The target was the polymerase beta nucleotidyltransferase domain-containing protein from Bacteria division WOR-3.

Target sequence: MNLNETKQCLQNYFGTKTEILAAYLFGSACKGRMRKNSDIDIAVLIDADRGKKHLRYRIEISTDLSDLLKRRIDLVILNYSNLLIRAQVFETGLLVYERCSRSRALFQAASMSQYYDYKRYFQFHADILSSKIKEIGLG

Starting nanobody, numbered sequentially: QVQLVESGGGLVQAGGSLRLSCAASGFTVSTTSIAWYRQAPGKEREWVAAIYATRNYKKYADSVKGRFTISRDNAKNTVYLQMNSLKPEDTAVYYCYVGLGSEYWGQGTQVTVSA

Predicted complex (target, then binder):
Amino acid sequence: MNLNETKQCLQNYFGTKTEILAAYLFGSACKGRMRKNSDIDIAVLIDADRGKKHLRYRIEISTDLSDLLKRRIDLVILNYSNLLIRAQVFETGLLVYERCSRSRALFQAASMSQYYDYKRYFQFHADILSSKIKEIGLG
Amino acid sequence: QVQLVESGGGLVQAGGSLRLSCAASGFTVSTTSIAWYRQAPGKEREWVAAIYATRNYKKYADSVKGRFTISRDNAKNTVYLQMNSLKPEDTAVYYCYVGLGSEYWGQGTQVTVSA
């Protein structure tokens, strides 16, 4: 199944689920490098807080998609993912389904704002450490 | 213009059967995944079954698995929900649904299962 067929299948699947606001392909699958045995990385944004039960929902969706696509599916729910995964998806992922662009855009903006604040803080401290290492001349 | 029209609901005794129809216009059911939802009085709308364009894959909620069968007739552009061994807890308004850039719902068809 090629990239276009995969996108169509995902669009049709998510089009039966009212709680799905947006879905993305990311990783190697979105770059057209889907090998026969490689996982397909999929991220979803949902409109309901599943609380402590989101693992069951993740397993349900990944099982359905694995049956439809005949491939192993690695599903991430963006609502419960860390900022690094969110940034990877938003910066390099392919949006394949969207039910509500406003909700997606707001979530994305909030996530990326927090990510850039975190990245700025980390880079500042990493630069200080790197400068100390170069000054000491470890070696 | 996307439209969905449900029909086939009614009053039936427990253990009985009904077949619901979802007539579609503005899109082709053969290339579109369609779901049935239901809403009992005082409850939230719940997913019941879906038929997927890919591989004609079918999926059912645990509460109806083995009793309900979803199918489609491409010539009539219609999706069906065959409901067997009906129980009073199946009483609800049944809606078909498709997400094609927007949410599209039918007006619903009432199913009432008497004890």
């Amino acid at each position: 199944m090629n990239l276009n067929e995969t996108k169509q299948c995902l669009q049709n699947y998510f089009g039966t689920k009212t709680e799905i606001l947006a879905a993305y392909l990311f990783g190697s699958a979105c770059k057209g490098r889907m090998r026969k045995n490689s996982d397909i990385d999929i991220a979803v944004l949902i409109d309901a807080d599943r609380g402590k039960k989101h693992l069951r929902y993740r397993i349900e969706i990944s099982t359905d998609l694995s049956d439809l696509l005949k491939r192993r599916i690695d599903l991430v729910i963006l609502n419960y993912s860390n900022l690094l995964i969110r940034a990877q998806v938003f910066e390099t992922g392919l949006l394949v389904y969207e039910r509500c662009s406003r909700s997606r855009a707001l979530f994305q903006a909030a996530s990326m704002s927090q990510y850039y604040d975190y990245k700025r803080y980390f880079q500042f401290h990493a630069d200080i450490l790197s400068s100390k290492i170069k000054e000491i001349g470890l070696g | 213009q996307v439209q969905l029209v449900e029909s086939g609901g009614g009053l039936v005794q427990a253990g009985g059967s009904l077949r619901l129809s979802c007539a579609a216009s503005g899109f082709t059911v053969s290339t579109t995944s369609i779901a049935w939802y239901r809403q009992a009085p005082g409850k939230e709308r719940e997913w019941v079954a879906a038929i997927y364009a890919t591989r004609n894959y079918k999926k059912y909620a645990d509460s109806v698995k083995g009793r309900f069968t979803i199918s489609r007739d491409n010539a009539k552009n219609t999706v069906y929900l065959q409901m067997n061994s009906l129980k009073p807890e199946d009483t609800a308004v049944y809606y078909c649904y498709v997400g094609l850039g927007s949410e599209y719902w039918g007006q619903g068809t009432q199913v009432t299962v008497s004890a």

All structures and binding effects here were computed rather than measured, and may be mistaken.

## Mutant 1: Gly99Phe

With Gly99Phe, the nanobody was predicted to grip the target better. In CDR3, the glycine had made a backbone hydrogen bond to target Gly15. The phenylalanine instead lay against target Gly15, Tyr97 and Arg99, and the added buried surface probably outweighed the lost bond. Binder Tyr52 also gained a hydrogen bond to target Thr16. This mutant became the baseline.

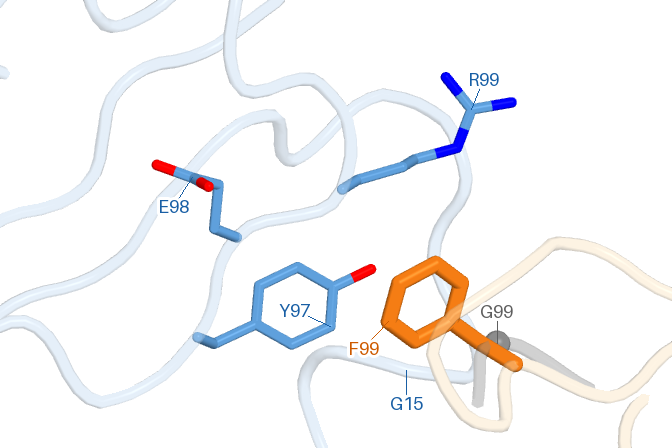
Gly99Phe beside target Gly15, Tyr97, Glu98 and Arg99, with the old side chain gray, the new one orange and target residues blue. These views use one predicted model apiece and draw its polar contacts as dashes; only those that persist from model to model count as bonds in the text.

## Mutant 2: Ser33Asn/Tyr97Gln/Phe99Met

As a result of Ser33Asn/Tyr97Gln/Phe99Met, predicted affinity fell sharply. Binder Ser33 had touched target Asn12, binder Tyr97 had covered target Thr16 and Thr18, and Phe99 had supplied the newly added ring. The mutant could not be placed reliably on the target, and no single mutation could be blamed.

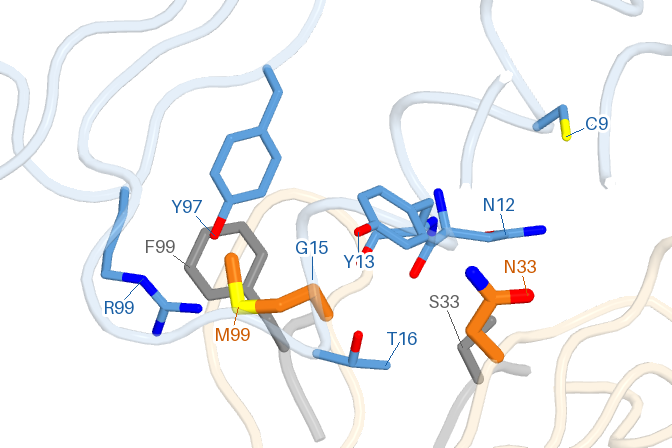
Phe99Met and Ser33Asn near target Asn12, Gly15, Tyr97 and Arg99.

## Mutant 3: Ser33Ala

Modelled affinity after Ser33Ala stood above the baseline's. The CDR1 serine had hydrogen-bonded to the backbone of target Asn12. Alanine stayed against Asn12 and bonded to it through its own backbone, while binder Tyr52 reached Asn12 and binder Tyr97 bonded to the backbone of target Gly15. The smaller side chain may have let the surfaces settle closer. Ala33 was carried forward.

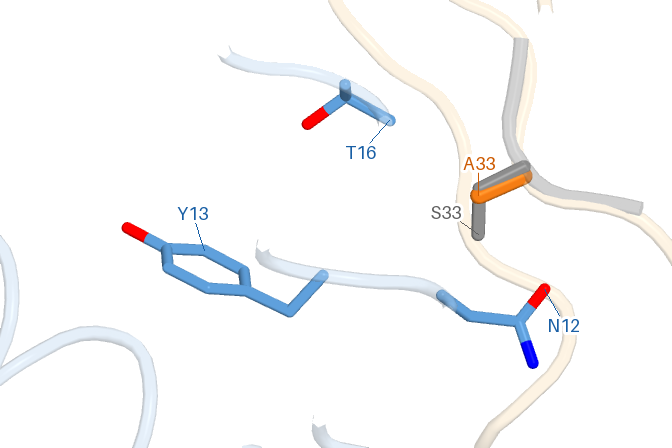
Ser33Ala beside target Asn12, Tyr13 and Thr16.

## Mutant 4: Arg55Ile

With Arg55Ile, the binder's expected grip weakened. The CDR2 arginine had hydrogen-bonded to the backbone of target Leu68 and rested against Lys70, despite their shared positive charge. Isoleucine, shorter and without a side-chain donor, made no lasting contact, and binder Thr54 lost target Cys9 and Leu68. Removing the like charge apparently did not compensate, so Arg55 stayed.

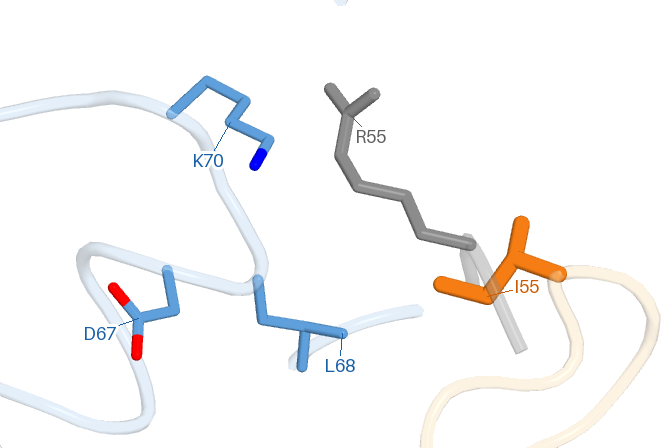
Arg55Ile near target Asp67, Leu68 and Lys70.

## Mutant 5: Tyr52Phe

Tyr52Phe lowered the computed affinity. The CDR2 tyrosine had lain across target Asn12, Tyr13 and Thr16 and hydrogen-bonded to Thr16. Phenylalanine kept Tyr13 and Thr16 and reached Leu68, but lost Asn12 and the bond. The hydroxyl therefore seemed to help seat the ring on this helix, and Tyr52 was retained.

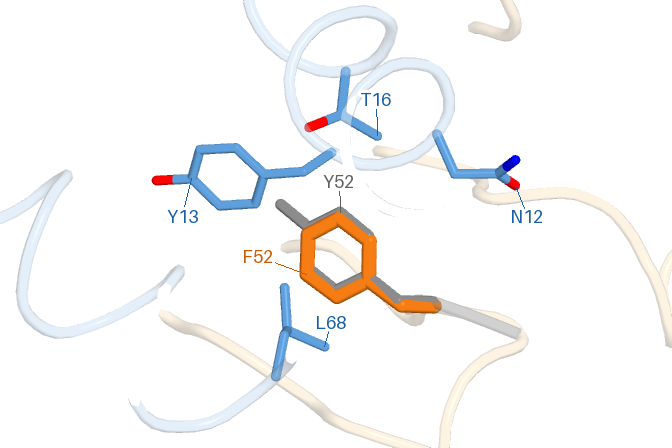
Tyr52Phe among target Asn12, Tyr13, Thr16 and Leu68.

## Mutant 6: Ala33Asn/Tyr52Asn/Arg55Trp

Predicted affinity after Ala33Asn/Tyr52Asn/Arg55Trp stood far below the baseline's. The binder adopted a different pose, in which neither asparagine engaged the target and Trp55 met target Ile136 instead of Leu68 and Lys70. Disturbing both residues that had held target Asn12 may have released the original site, though the mutations' effects could not be separated.

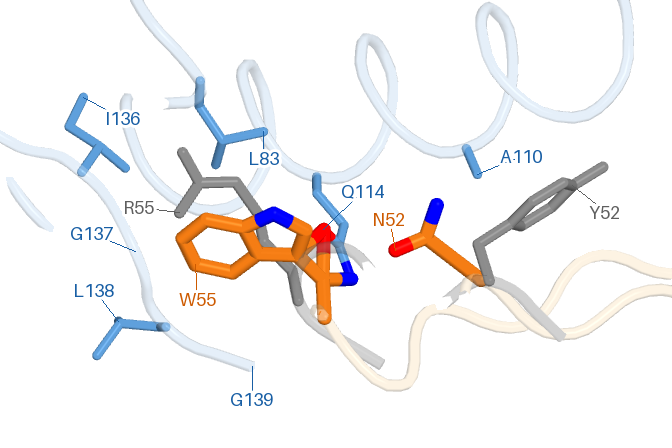
Arg55Trp and Tyr52Asn, with the old binder laid onto the new pose, near target Leu83, Ala110, Gln114 and Ile136.

## Mutant 7: Tyr57Trp

With Tyr57Trp, the modelled grip was about the same. The CDR2 tyrosine had hydrogen-bonded to target Asp64 and Asp67 and touched both, along with Leu68. Tryptophan added target Tyr13 and kept the Asp67 bond but lost the one to Asp64. Gains and losses seemed to cancel, and the baseline was unchanged.

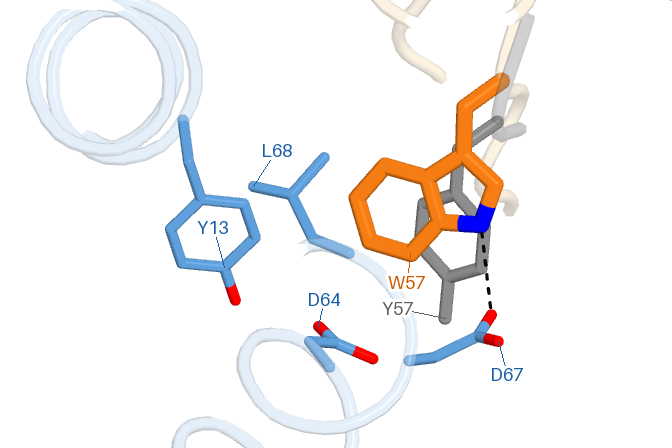
Tyr57Trp beside target Tyr13, Asp64, Asp67 and Leu68.

## Mutant 8: Ala35Asn

As a result of Ala35Asn, expected affinity dropped steeply. Both residues at this CDR1 position touched target Thr16, but with asparagine, binder Ala50 lost Thr16, Tyr52 lost target Asn12, and Tyr37 lost its bond to the backbone of target Thr18. The larger, polar side chain probably crowded a snug space around Thr16.

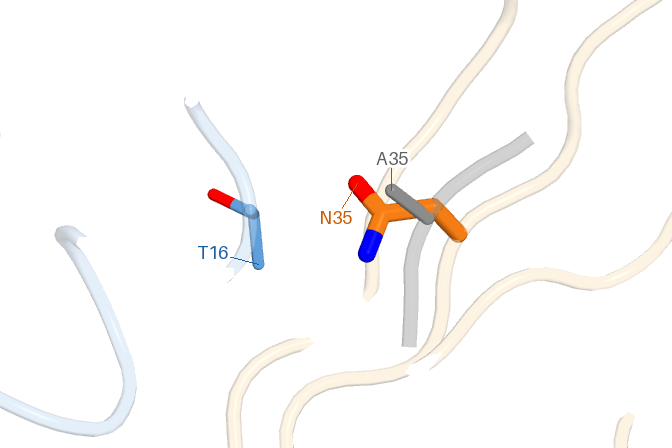
Ala35Asn against target Thr16.

## Mutant 9: Ile34Leu

Computed affinity after Ile34Leu was level with the baseline's. Either residue only grazed target Thr16, consistent with a CDR1 side chain that usually points into the nanobody's core. Ile34 remained.

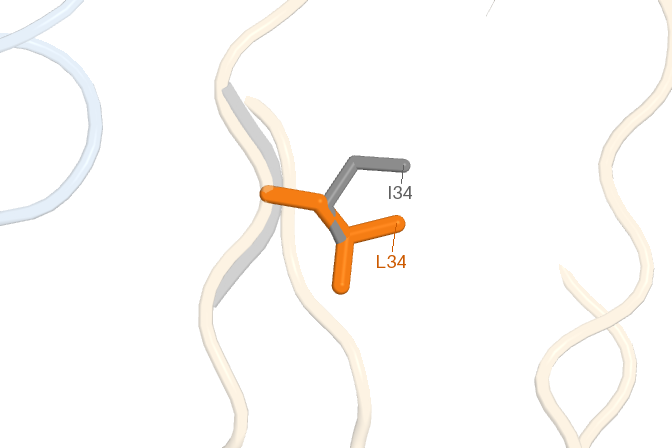
Ile34Leu, with no target residue close enough to be drawn.

## Mutant 10: Arg55Trp

With Arg55Trp alone, the binder was predicted to hold about as well as before. Like arginine, tryptophan bonded to the backbone of target Leu68 and touched Lys70, and it also leaned on Leu68. Set beside the isoleucine result, this suggested that reach and a hydrogen-bond donor mattered more than charge. The baseline kept arginine.

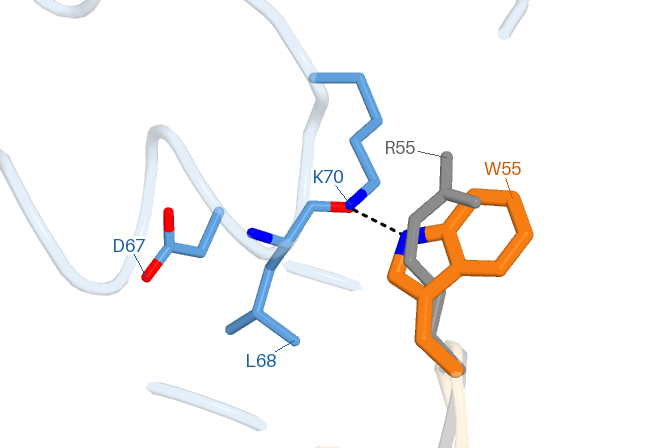
Arg55Trp beside target Asp67, Leu68 and Lys70.

## Mutant 11: Tyr52Phe/Tyr97Phe/Glu103Lys

Tyr52Phe/Tyr97Phe/Glu103Lys caused a large decrease in predicted affinity, and no dependable binding pose emerged. The tyrosines had hydrogen-bonded to target Thr16 and the Gly15 backbone, respectively, and CDR3 Glu103 had formed a salt bridge with target Arg99. Tyr52Phe had already been unfavorable alone. A lysine facing Arg99 may have added repulsion, but that was not isolated.

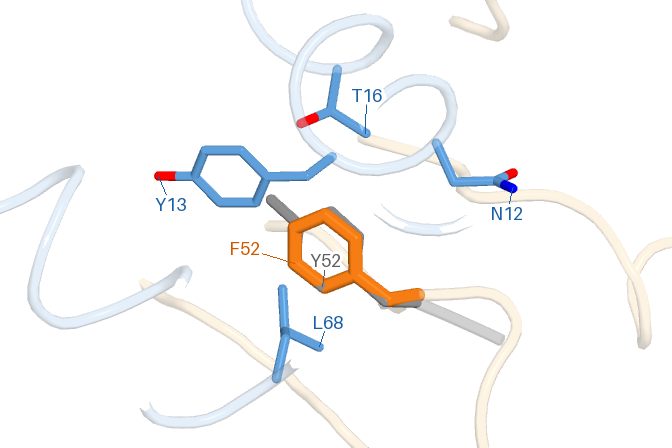
Tyr52Phe, laid onto the baseline's pose, near target Asn12, Tyr13, Thr16 and Leu68.

## Mutant 12: Tyr57Phe

Expected affinity after Tyr57Phe matched the baseline's. Phenylalanine stayed against target Asp67 and Leu68 but gave up the tyrosine's bonds to Asp64 and Asp67, while binder Arg55 gained one to the Asp67 backbone. Here, unlike at position 52, the hydroxyl appeared dispensable. The mutation was not adopted.

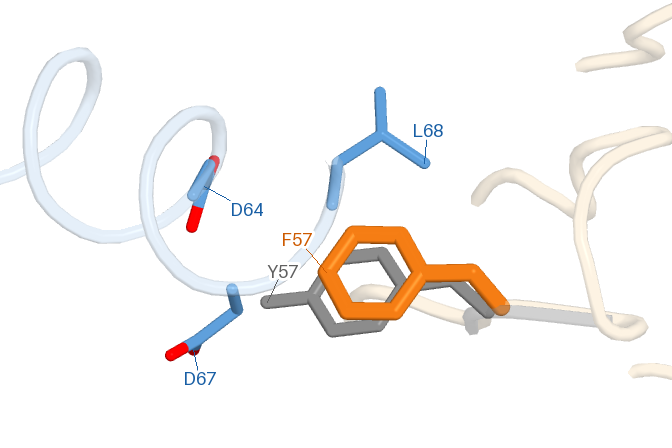
Tyr57Phe beside target Asp64, Asp67 and Leu68.

## Mutant 13: Ala53Pro/Asn56Gly/Tyr57Trp

With Ala53Pro/Asn56Gly/Tyr57Trp, all in CDR2, the modelled grip improved. Pro53 touched target Asn12, which alanine had not, while position 56 stayed out of contact. Trp57 again reached target Tyr13, and framework Trp47 picked up target Lys17. Since Tyr57Trp alone had been neutral, proline and glycine may have helped by shaping the loop, alone or together with the tryptophan. All three entered the baseline.

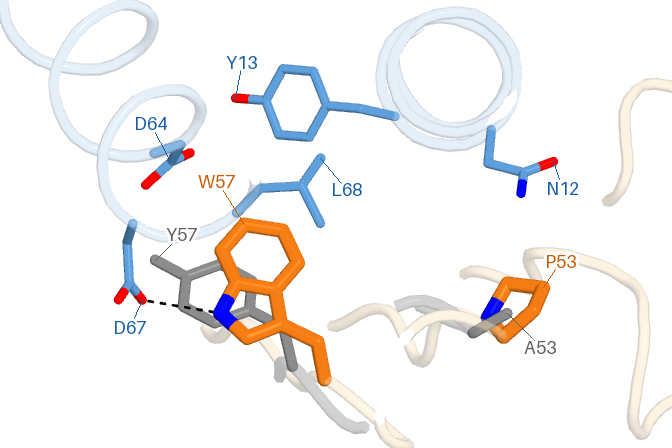
Tyr57Trp and Ala53Pro beside target Asn12, Tyr13, Asp64, Asp67 and Leu68.

## Mutant 14: Ala33Asn

As a result of Ala33Asn, computed affinity decreased greatly. Asparagine kept alanine's contact with target Asn12, bonded to its backbone and also touched Thr16, so the contacts did not explain the loss. Crowding, or the cost of burying an amide, was plausible. Ala33Asn had also been part of mutant 6, and Asn33 may have hurt there and in mutant 2.

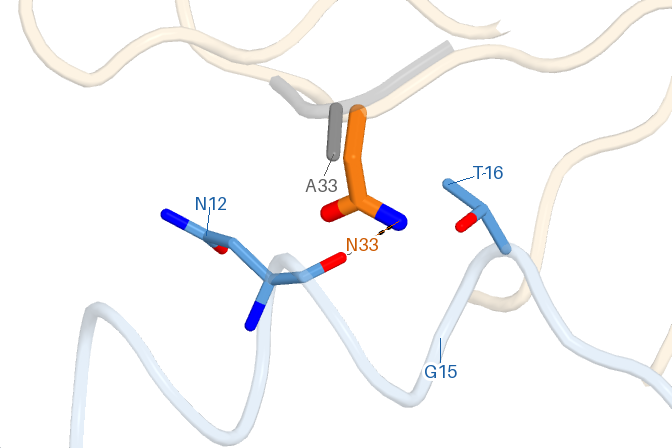
Ala33Asn beside target Asn12, Gly15 and Thr16.

## Mutant 15: Phe99Val

Predicted affinity after Phe99Val lay well below the baseline's, and the binder's position became uncertain. Valine was probably too short to span target Gly15, Tyr97 and Arg99 as the ring had. Glycine had supported a pose, however, so valine's branching next to the backbone may also have disturbed CDR3.

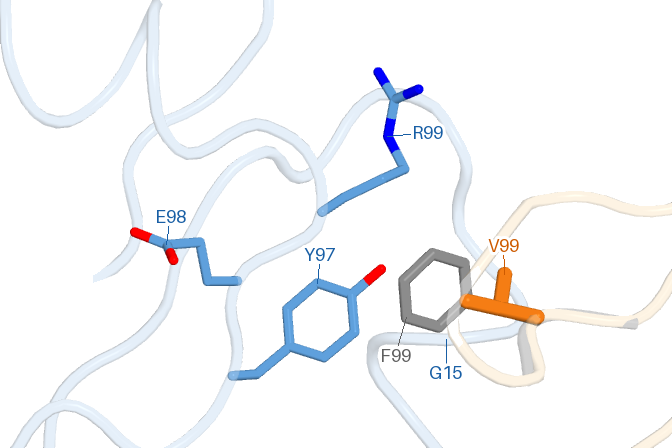
Phe99Val, laid onto the baseline's pose, near target Gly15, Tyr97, Glu98 and Arg99.

## Mutant 16: Tyr97Thr

With Tyr97Thr, the binder's expected grip was essentially unchanged. Its CDR3 tyrosine had covered target Thr16 and Thr18, whereas threonine made no persistent contact. The ring apparently contributed little, perhaps because binder Tyr37 and Trp105 also met Thr18. The baseline kept tyrosine.

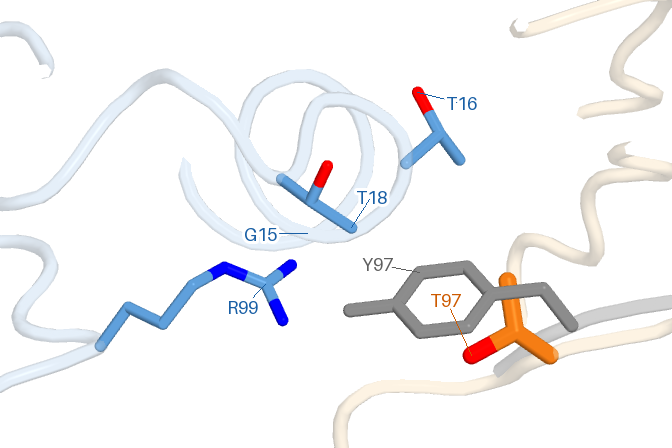
Tyr97Thr near target Gly15, Thr16, Thr18 and Arg99.

## Mutant 17: Glu103Asn

Following Glu103Asn, modelled affinity held. The salt bridge to target Arg99 gave way to a hydrogen bond with the same residue, suggesting that a neutral polar partner sufficed at this loop. Glu103 stayed in the baseline.

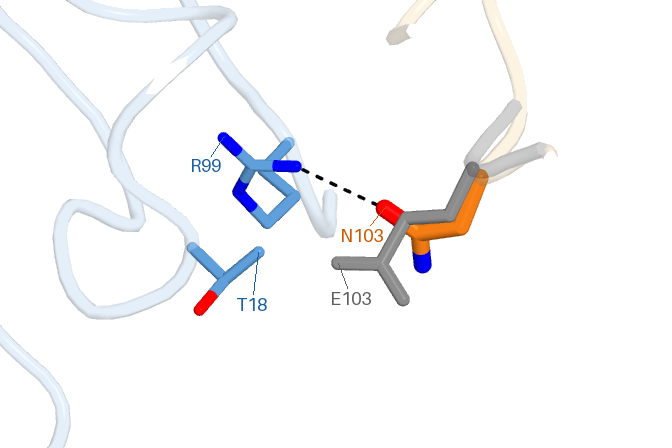
Glu103Asn near target Thr18 and Arg99.

## Mutant 18: Tyr52Pro

Computed affinity after Tyr52Pro fell far below the baseline's, with no credible pose. Proline removed both the ring that had covered target Asn12, Tyr13 and Thr16 and the hydroxyl that had bonded to Thr16. Next to Pro53, it may also have distorted CDR2.

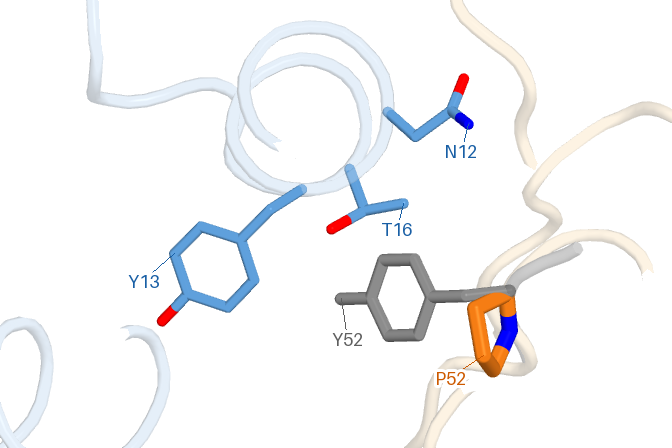
Tyr52Pro, laid onto the baseline's pose, near target Asn12, Tyr13 and Thr16.

## The resulting design and the target's preferences

The best design was mutant 13, which carried Ser33Ala/Ala53Pro/Asn56Gly/Tyr57Trp/Gly99Phe. It was predicted to bind far better than the starting nanobody, with a confidently modelled interface.

Final sequence: QVQLVESGGGLVQAGGSLRLSCAASGFTVSTTAIAWYRQAPGKEREWVAAIYPTRGWKKYADSVKGRFTISRDNAKNTVYLQMNSLKPEDTAVYYCYVFLGSEYWGQGTQVTVSA

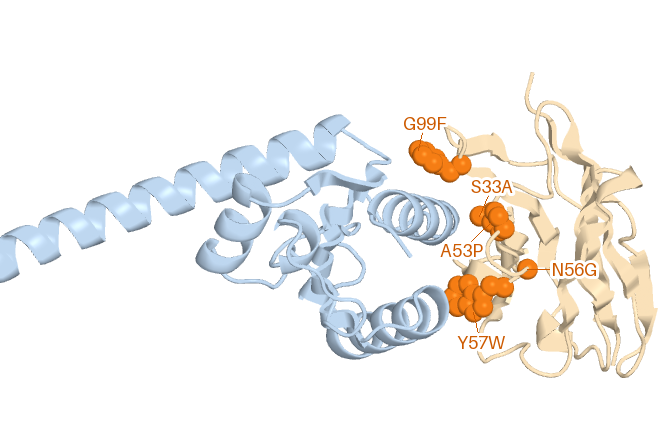
The whole final complex, with the target pale blue, the binder pale orange and side chains that differ from the start shown as orange spheres.

The predictions favored a close fit around the target helix bearing Asn12, Tyr13, Gly15 and Thr16. That meant alanine at binder positions 33 and 35, tyrosine with its hydroxyl at 52, and phenylalanine at 99 reaching across to target Tyr97 and Arg99.

Along target Asp64, Asp67, Leu68 and Lys70, they favored a long hydrogen-bond donor at binder position 55, either arginine or tryptophan. Tyrosine, phenylalanine and tryptophan all served at 57, and the best result paired Trp57 with Pro53 and Gly56. Binder positions 34, 97 and 103 tolerated leucine, threonine and asparagine, respectively.

The predictions argued against asparagine at binder positions 33 or 35, phenylalanine or proline at 52, isoleucine at 55 and valine at 99. Lysine at 103 remained suspect but was never tested alone.